Student: The target is a putative addiction module antidote protein from Ottowia beijingensis, possibly just one domain of it: MALELQDEQRTIRIKTRPFDMANYLGSEAEITEYLRQALEDGDPAELAAALGDIARARGMTQLARDTGLSRESLYESLSGERAPSSETLFKVIRAMGYKLSLQARP

The starting binder is a nanobody: QVQLQESGGGLVQAGGSLRLSCAASGNRSSLFLMGWYRQAPGKEREFVAAISSLGSTNYADSVKGRFTISRDNAKNTVYLQMNSLKPEDTAVYYCASGAGRYWGQGTQVTVSS

Structure prediction before any mutation:
């Protein structure tokens, strides 16, 4: 219980801190634009961090159900500390209701 | 790589106003959410205000009604208009982005009674 409360208090502090990105992703338009920017930037670790922000805004438990991944695995994979596997990226993006498409460069 | 440069700090009488600016550069997603923190000597850094690239804002209760955050996306610049300043507002004000991953060097605001 004490360790659980510390983890929940840390998560609550992140979610309730006004500067938590998840607090500014309350609409599909905001989520879509944020994800579009992260994809265009082209840094896989930054993309993972952005997906983590979106996951916290939408609910990490629901994402775990929809991807079949544990909450712990999602927290680790979407921390932004390193690039996640392509399998994880595809699962998460699809679970969020997006699909990837290609646009040829000029 | 994100660079944040604050300006506009200074000395002002209680009841006065200052406008802080934060010129930013970096990839777009790291600048999606930008904001201001402040730190008085011997205290923890505290949240002041934040704004997203789509215009959503949030303010600390202690500054609501006195401070206004705004941004110019074309210039990648965020502003903090500070009105009705109090001695308690004295602090170093830091620009931040990337949900707190990137910080500027800070600009001193001193409000004399």
């Amino acid at each position: 219980m004490a360790l659980e409360l510390q983890d929940e208090q840390r998560t609550i502090r992140i979610k309730t801190r006004p500067f938590d990105m998840a607090n500014y992703l309350g609409s599909e338009a905001e989520i879509t634009e944020y994800l579009r920017q992260a994809l265009e930037d082209g840094d896989p670790a930054e993309l993972a961090a952005a997906l983590g922000d979106i996951a916290r805004a939408r609910g990490m438990t629901q994402l775990a159900r929809d991807t079949g991944l544990s909450r712990e695995s999602l927290y680790e994979s979407l921390s932004g500390e390193r690039a996640p596997s392509s399998e994880t990226l595809f699962k998460v993006i699809r679970a969020m209701g997006y699909k990837l498409s290609l646009q040829a460069r000029p | 790589q994100v660079q944040l440069q604050e300006s506009g700090g200074g000395l002002v009488q209680a009841g006065g106003s200052l406008r802080l600016s934060c010129a930013a550069s970096g990839n777009r997603s790291s600048l999606f959410l930008m904001g201001w923190y402040r730190q008085a000597p011997g205290k923890e850094r505290e949240f002041v205000a934040a704004i997203s690239s789509l215009g959503s804002t949030n303010y600390a209760d202690s500054v609501k009604g006195r401070f206004t955050i705004s941004r110019d996306n074309a210039k990648n610049t965020v502003y903090l208009q500070m009105n009705s300043l109090k001695p308690e507002d004295t602090a170093v004000y830091y620009c931040a982005s990337g949900a707190g991953r990137y910080w500027g060097q800070g600009t001193q605001v001193t409000v004399s009674s």

Where does it sit?

Tutor: On a mostly helical surface. Its CDR1 lies along target Y34, Q37, A38 and D41, CDR2 meets target Y24, E30 and E33, and CDR3 reaches target E46. Framework side chains cover target loop residues P18 and F19. Numbering is sequential along each chain, with no antibody scheme. All structures and outcomes here are model predictions, and experiments might show something different.

Student: Binder R101, in CDR3, forms a salt bridge with target E46. What does R101L do?

Tutor: The candidate is about as likely to bind, by the model, so R101 stays. Leucine finds no lasting contact, and binder Y102 loses its hydrogen bond to target E46, while binder N27 and S53 gain bonds to target E46 and Q37. The salt bridge seems dispensable, or these gains offset it.

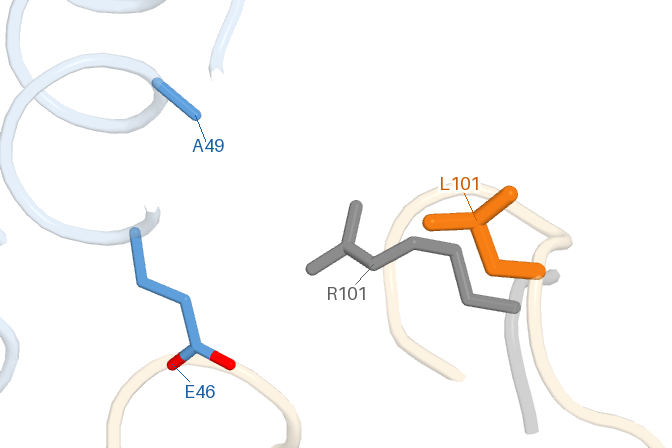
R101L beside target E46 and A49, with the old side chain gray, the new one orange and target residues blue. The close-ups each come from a single predicted structure, whose polar contacts are dashed; the text goes by what most predictions agree on, which may be fewer bonds.

Student: In CDR2, binder S56 hydrogen-bonds to target E30. What about S56D?

Tutor: Predicted binding is essentially unchanged, and serine stays. Aspartate rests against target Y24 but puts a negative charge near target E30. The contact and the repulsion may cancel, or both may be minor.

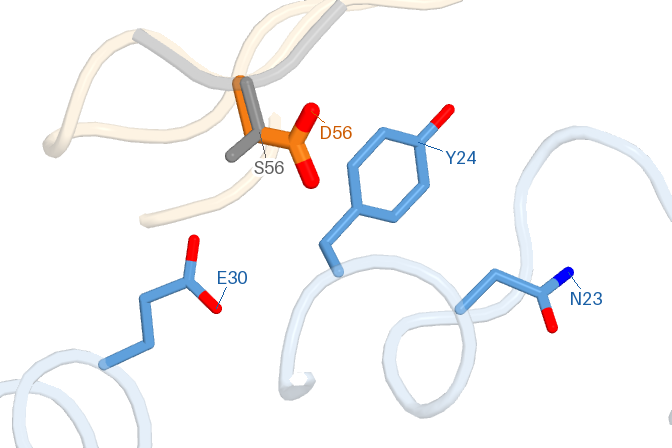
S56D with target N23, Y24 and E30.

Student: Binder N27, in CDR1, lies against target D41. And N27S?

Tutor: It makes no real difference to predicted binding and is set aside. Serine still meets target D41, so that contact apparently needs no amide.

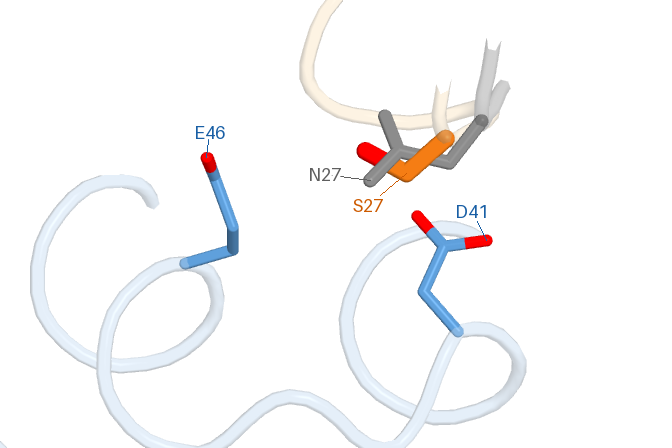
N27S near target D41 and E46.

Student: Binder L54, in CDR2, leans on target E30 and E33. How does L54R fare?

Tutor: About equally, by the model, so leucine remains. Arginine touches target E30 and forms a salt bridge with it, but no longer meets target E33. Exposed charge pairs often gain little over contact with water, which may apply here.

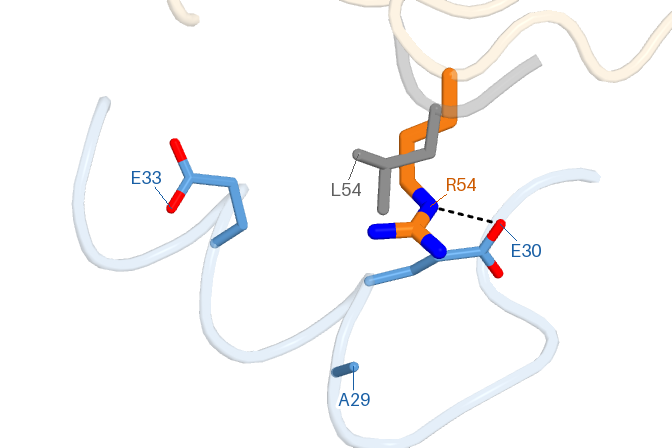
L54R alongside target A29, E30 and E33.

Student: Binder F32, in CDR1, sits against target M21 and Y34. What happens with F32N?

Tutor: The candidate is neither more nor less likely to bind, by the model, and is dropped. Asparagine keeps both contacts and hydrogen-bonds to target Q37, while binder L54 leaves target E33. The polar bond may make up for the missing ring.

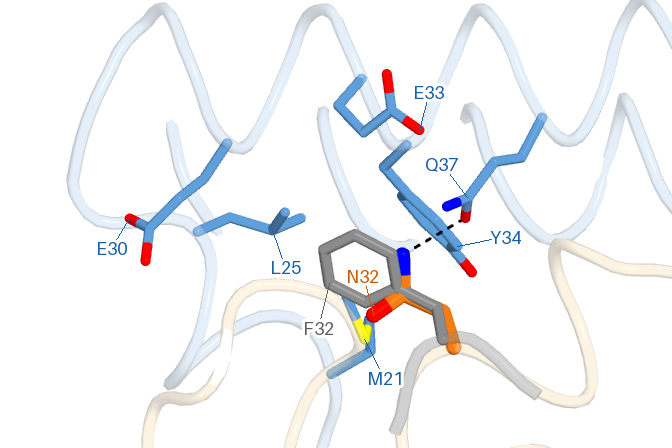
F32N among target M21, L25, E30, E33, Y34 and Q37.

Student: And F32Y, at that same spot against target M21 and Y34?

Tutor: This edit is predicted to improve binding, giving a new best design so far. Tyrosine keeps those contacts, adds target E33 and Q37, and hydrogen-bonds to both the side chain and backbone of target E30. Binder S52 and N58 gain bonds to target E30 and Y24, and binder L54 reaches target A29, though binder Y102 releases target E46. The ring probably preserves the packing while placing its hydroxyl within reach of acceptors.

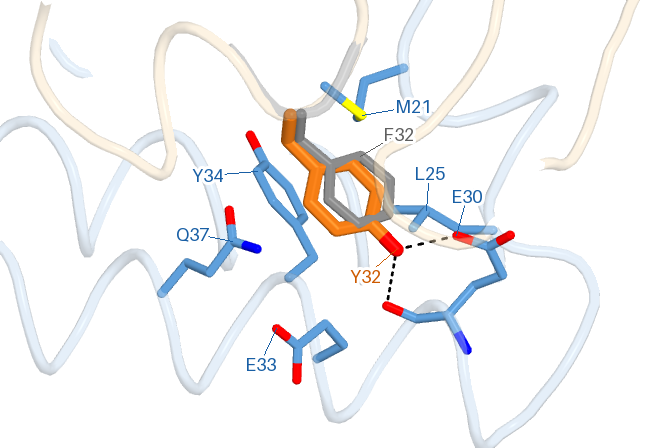
F32Y among target M21, L25, E30, E33, Y34 and Q37.

Student: With Y32 in place, binder S56 still bonds to target E30. What does S56N do?

Tutor: Predicted binding holds level, so serine stays. Asparagine only grazes target Y24 and E30. Since aspartate is tolerated too, the serine's bond probably contributes little.

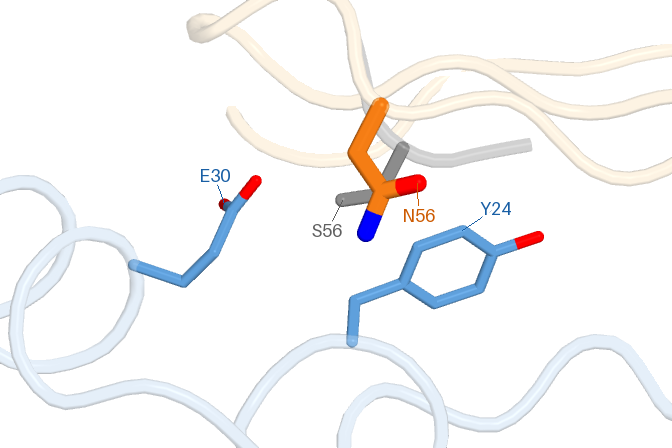
S56N with target Y24 and E30.

Student: Binder N27 now touches target D41 and hydrogen-bonds to target E46. How about N27Q?

Tutor: The model finds it about as likely to bind, and N27 remains. Glutamine keeps the D41 contact and bonds to target D43 instead, apparently an even trade between acidic partners.

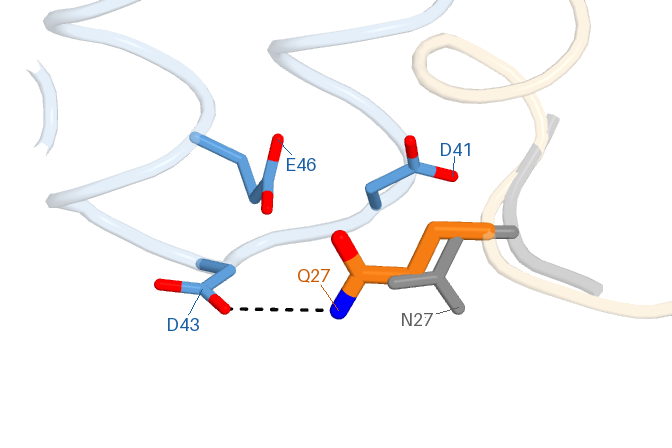
N27Q near target D41, D43 and E46.

Student: Binder S29, in CDR1, nestles against target Y34, Q37 and A38, and bonds to target D41 through both backbone and side chain. What about S29I?

Tutor: That candidate is less likely to bind, by the model, and is discarded. Isoleucine holds no stable contact. Binder N27 and R28 also lose target D41, and R28 loses target Q37. A branched side chain without a hydroxyl probably cannot fit or bond here, displacing this stretch of loop.

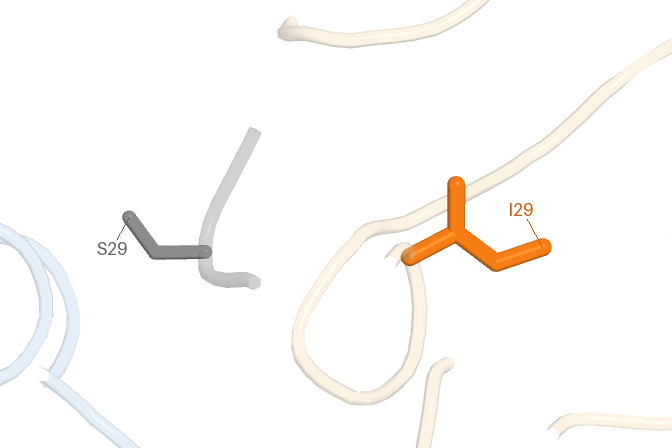
S29I, with the old binder laid onto the new pose and no target residue close enough to draw.

Student: Binder Y32 touches target M21, E33, Y34 and Q37 and bonds to target E30. What does Y32I do?

Tutor: It is predicted to impair binding, so tyrosine stays. Isoleucine retains target M21, Y34 and Q37 but loses E33 and the E30 bonds. Binder S52 loses its E30 bond too, although binder Y102 regains target E46. The likely cause is a shorter side chain with no hydrogen-bond donor.

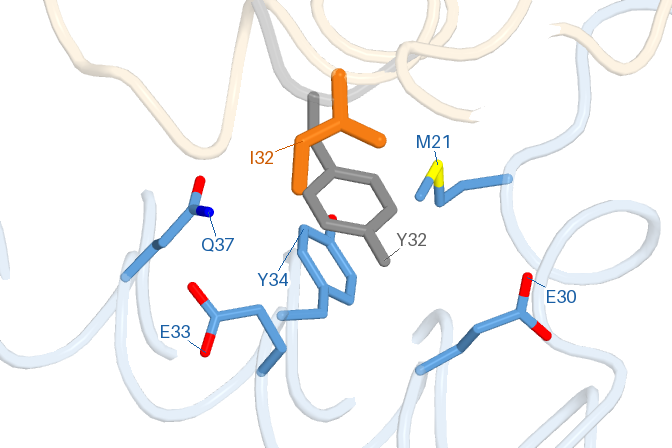
Y32I with target M21, E30, E33, Y34 and Q37.

Student: Binder A96, in CDR3, rests on target F19. And A96G?

Tutor: Predicted binding hardly moves, and alanine is retained. Glycine just brushes target F19, suggesting that the methyl group adds little.

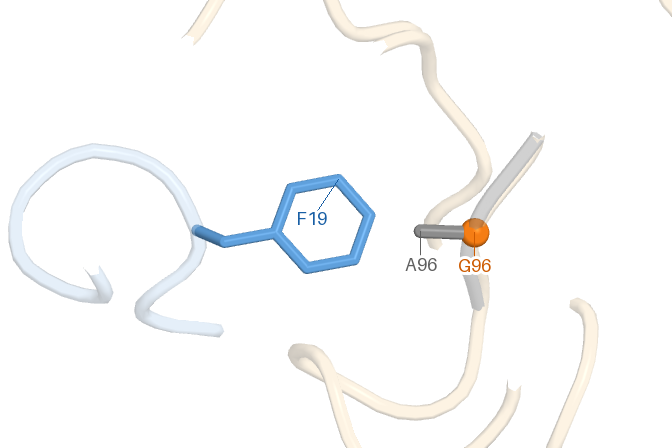
A96G near target F19, with the old binder laid onto the new pose.

Student: Back to binder Y32, with its helix contacts and bonds to target E30. How does Y32L fare?

Tutor: By the model it is less likely to bind, and Y32 stands. Leucine meets target Y34, Q37 and A38, giving up M21, E30 and E33. Binder R28 and S29 also slip off target Q37. As with isoleucine, hydrophobic bulk alone seems no substitute for tyrosine's reach and hydroxyl.

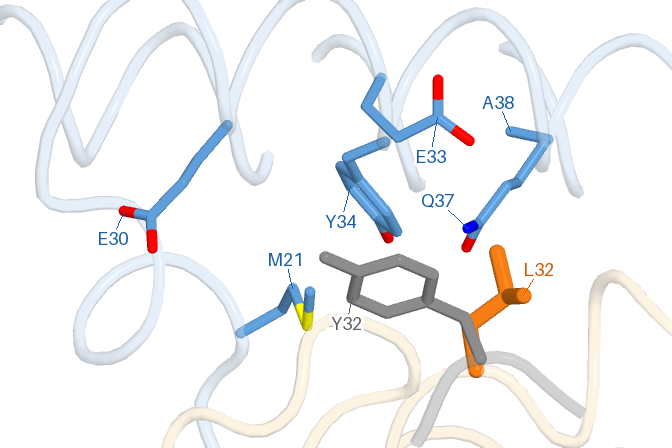
Y32L with target M21, E30, E33, Y34, Q37 and A38.

Student: Binder L54 now covers target A29, E30 and E33. What happens with L54A?

Tutor: The edit is predicted to impair binding and is not kept. Alanine touches only target E30. Binder Y32 and S52 lose their bonds to that glutamate's side chain, and Y32 leaves target E33. Alanine may be too small to support this corner of the interface.

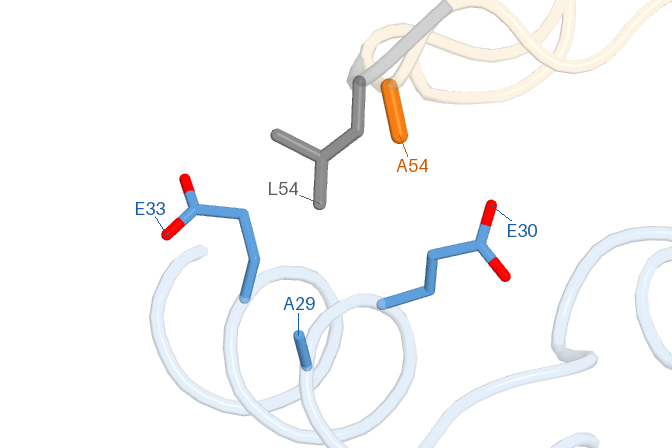
L54A alongside target A29, E30 and E33.

Student: Binder S97, in CDR3, only skims target F19. What about S97F?

Tutor: The candidate is less likely to bind, by the model, so serine stays. The ring makes no more of target F19 than serine does. Elsewhere, binder Y32 and S52 lose bonds to target E30, and Y32 leaves target Q37. The local contacts don't explain this, though the bulk might shift the loops.

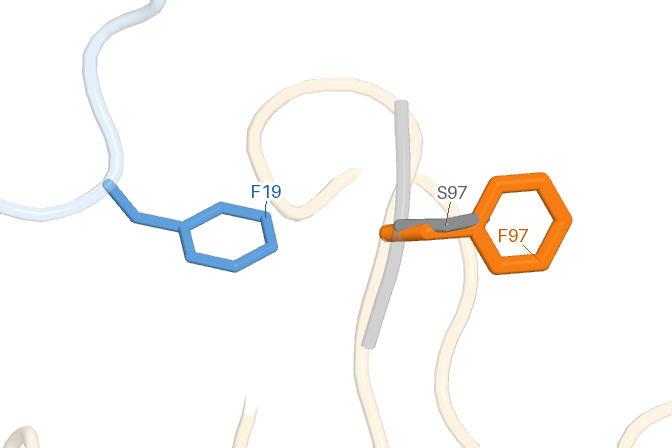
S97F near target F19.

Student: And L54N, replacing the binder leucine over target A29, E30 and E33?

Tutor: Predicted binding is about the same, and leucine remains. Asparagine hydrogen-bonds to target E30, while binder Y32 loses its bonds there and its contact with target E33. Binder S52 gains target Y24. So losing the tyrosine's bonds cannot alone explain the alanine result. Perhaps asparagine compensates by engaging E30 itself, as arginine can.

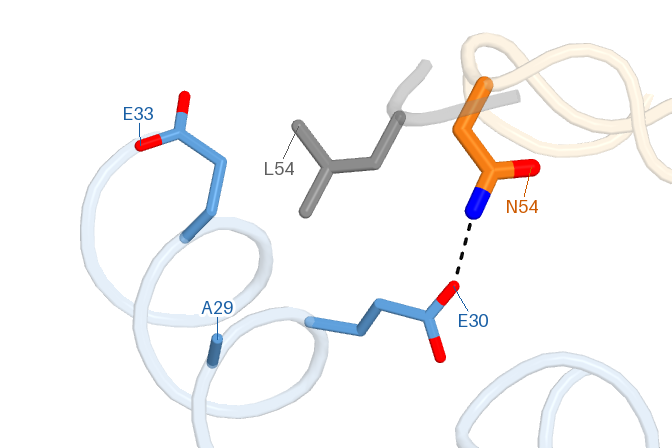
L54N alongside target A29, E30 and E33.

Student: Binder S53, in CDR2, makes only glancing contact with target Q37. What does S53Y do?

Tutor: It is predicted to improve binding, and the candidate becomes the best design so far. Tyrosine lies against target E33 and Q37, with other contacts preserved. Its broad ring probably covers helix surface that serine cannot reach.

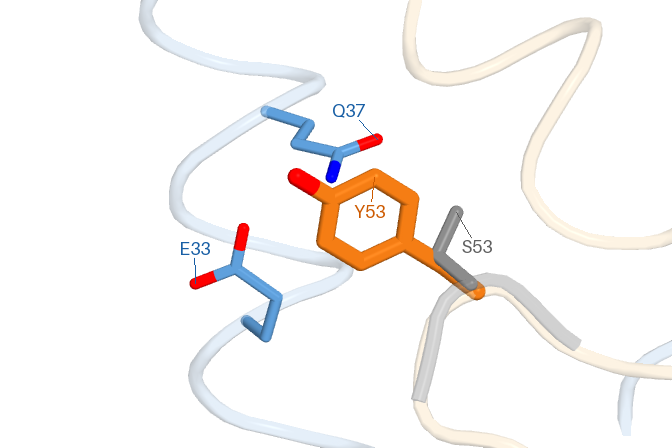
S53Y with target E33 and Q37.

Student: Binder G100, in CDR3, just grazes target F19. How about G100E?

Tutor: The model sees no real change in the likelihood of binding, so glycine stays. Glutamate touches target F19 and forms a salt bridge with target R17. The cost of dehydrating and ordering those side chains may cancel the gain.

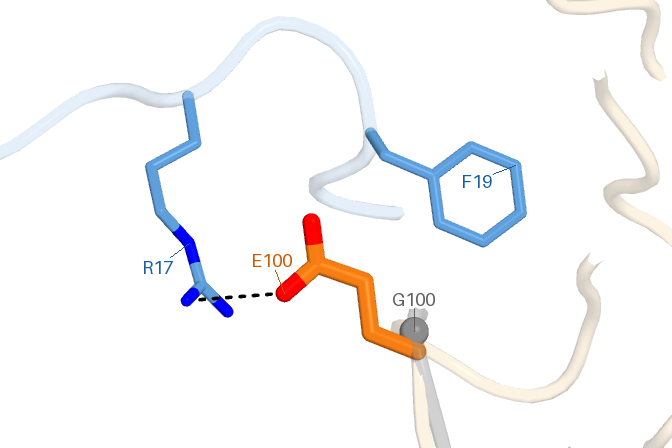
G100E with target R17 and F19.

Student: Binder G98, also in CDR3, brushes target F19. What happens with G98N?

Tutor: This candidate is more likely to bind, by the model, and is carried forward. Asparagine settles against target M21. Binder A99 now meets target F19 as binder L33, A50 and A96 leave it. In the framework, binder Y37 bonds to the backbone of target P18, and binder F47 reaches target Y24. Replacing flexible glycine may reseat CDR3 against the target loop, but the new contact and the rearrangement cannot be credited separately.

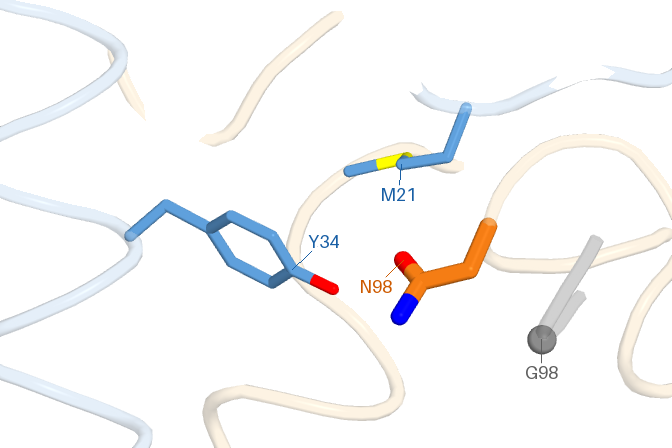
G98N with target M21 and Y34.

Student: Which design is best overall?

Tutor: The one combining F32Y, S53Y and G98N. By the model it is far more likely to bind than the start, and its interface is predicted with confidence. Its sequence is: QVQLQESGGGLVQAGGSLRLSCAASGNRSSLYLMGWYRQAPGKEREFVAAISYLGSTNYADSVKGRFTISRDNAKNTVYLQMNSLKPEDTAVYYCASNAGRYWGQGTQVTVSS

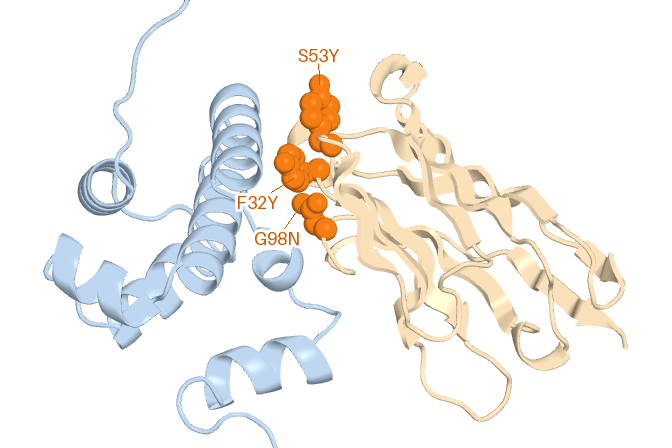
The whole final complex, with the target pale blue, the binder pale orange and side chains that differ from the start as orange spheres.

Student: What does this target want from a binder?

Tutor: The predictions favor close coverage of the helix running through target E30, E33, Y34 and Q37. That means tyrosine at binder 32, to pack and bond to target E30, and a broad side chain such as tyrosine at binder 53. Binder 54 suits leucine, or a polar residue able to engage target E30. At binder 29 they favor a small hydrogen-bonding serine, which holds CDR1 against target D41. Over target P18, F19, M21 and Y24, they favor asparagine at binder 98, alongside the binder's A99 and framework aromatics Y37 and F47.

Binder 27, 56, 96, 100 and 101 tolerate the edits tried, and added salt bridges bring no predicted gain. The choices to avoid, by the model, are isoleucine at binder 29, aliphatic replacements for tyrosine at 32, alanine at 54 and a bulky phenylalanine at 97.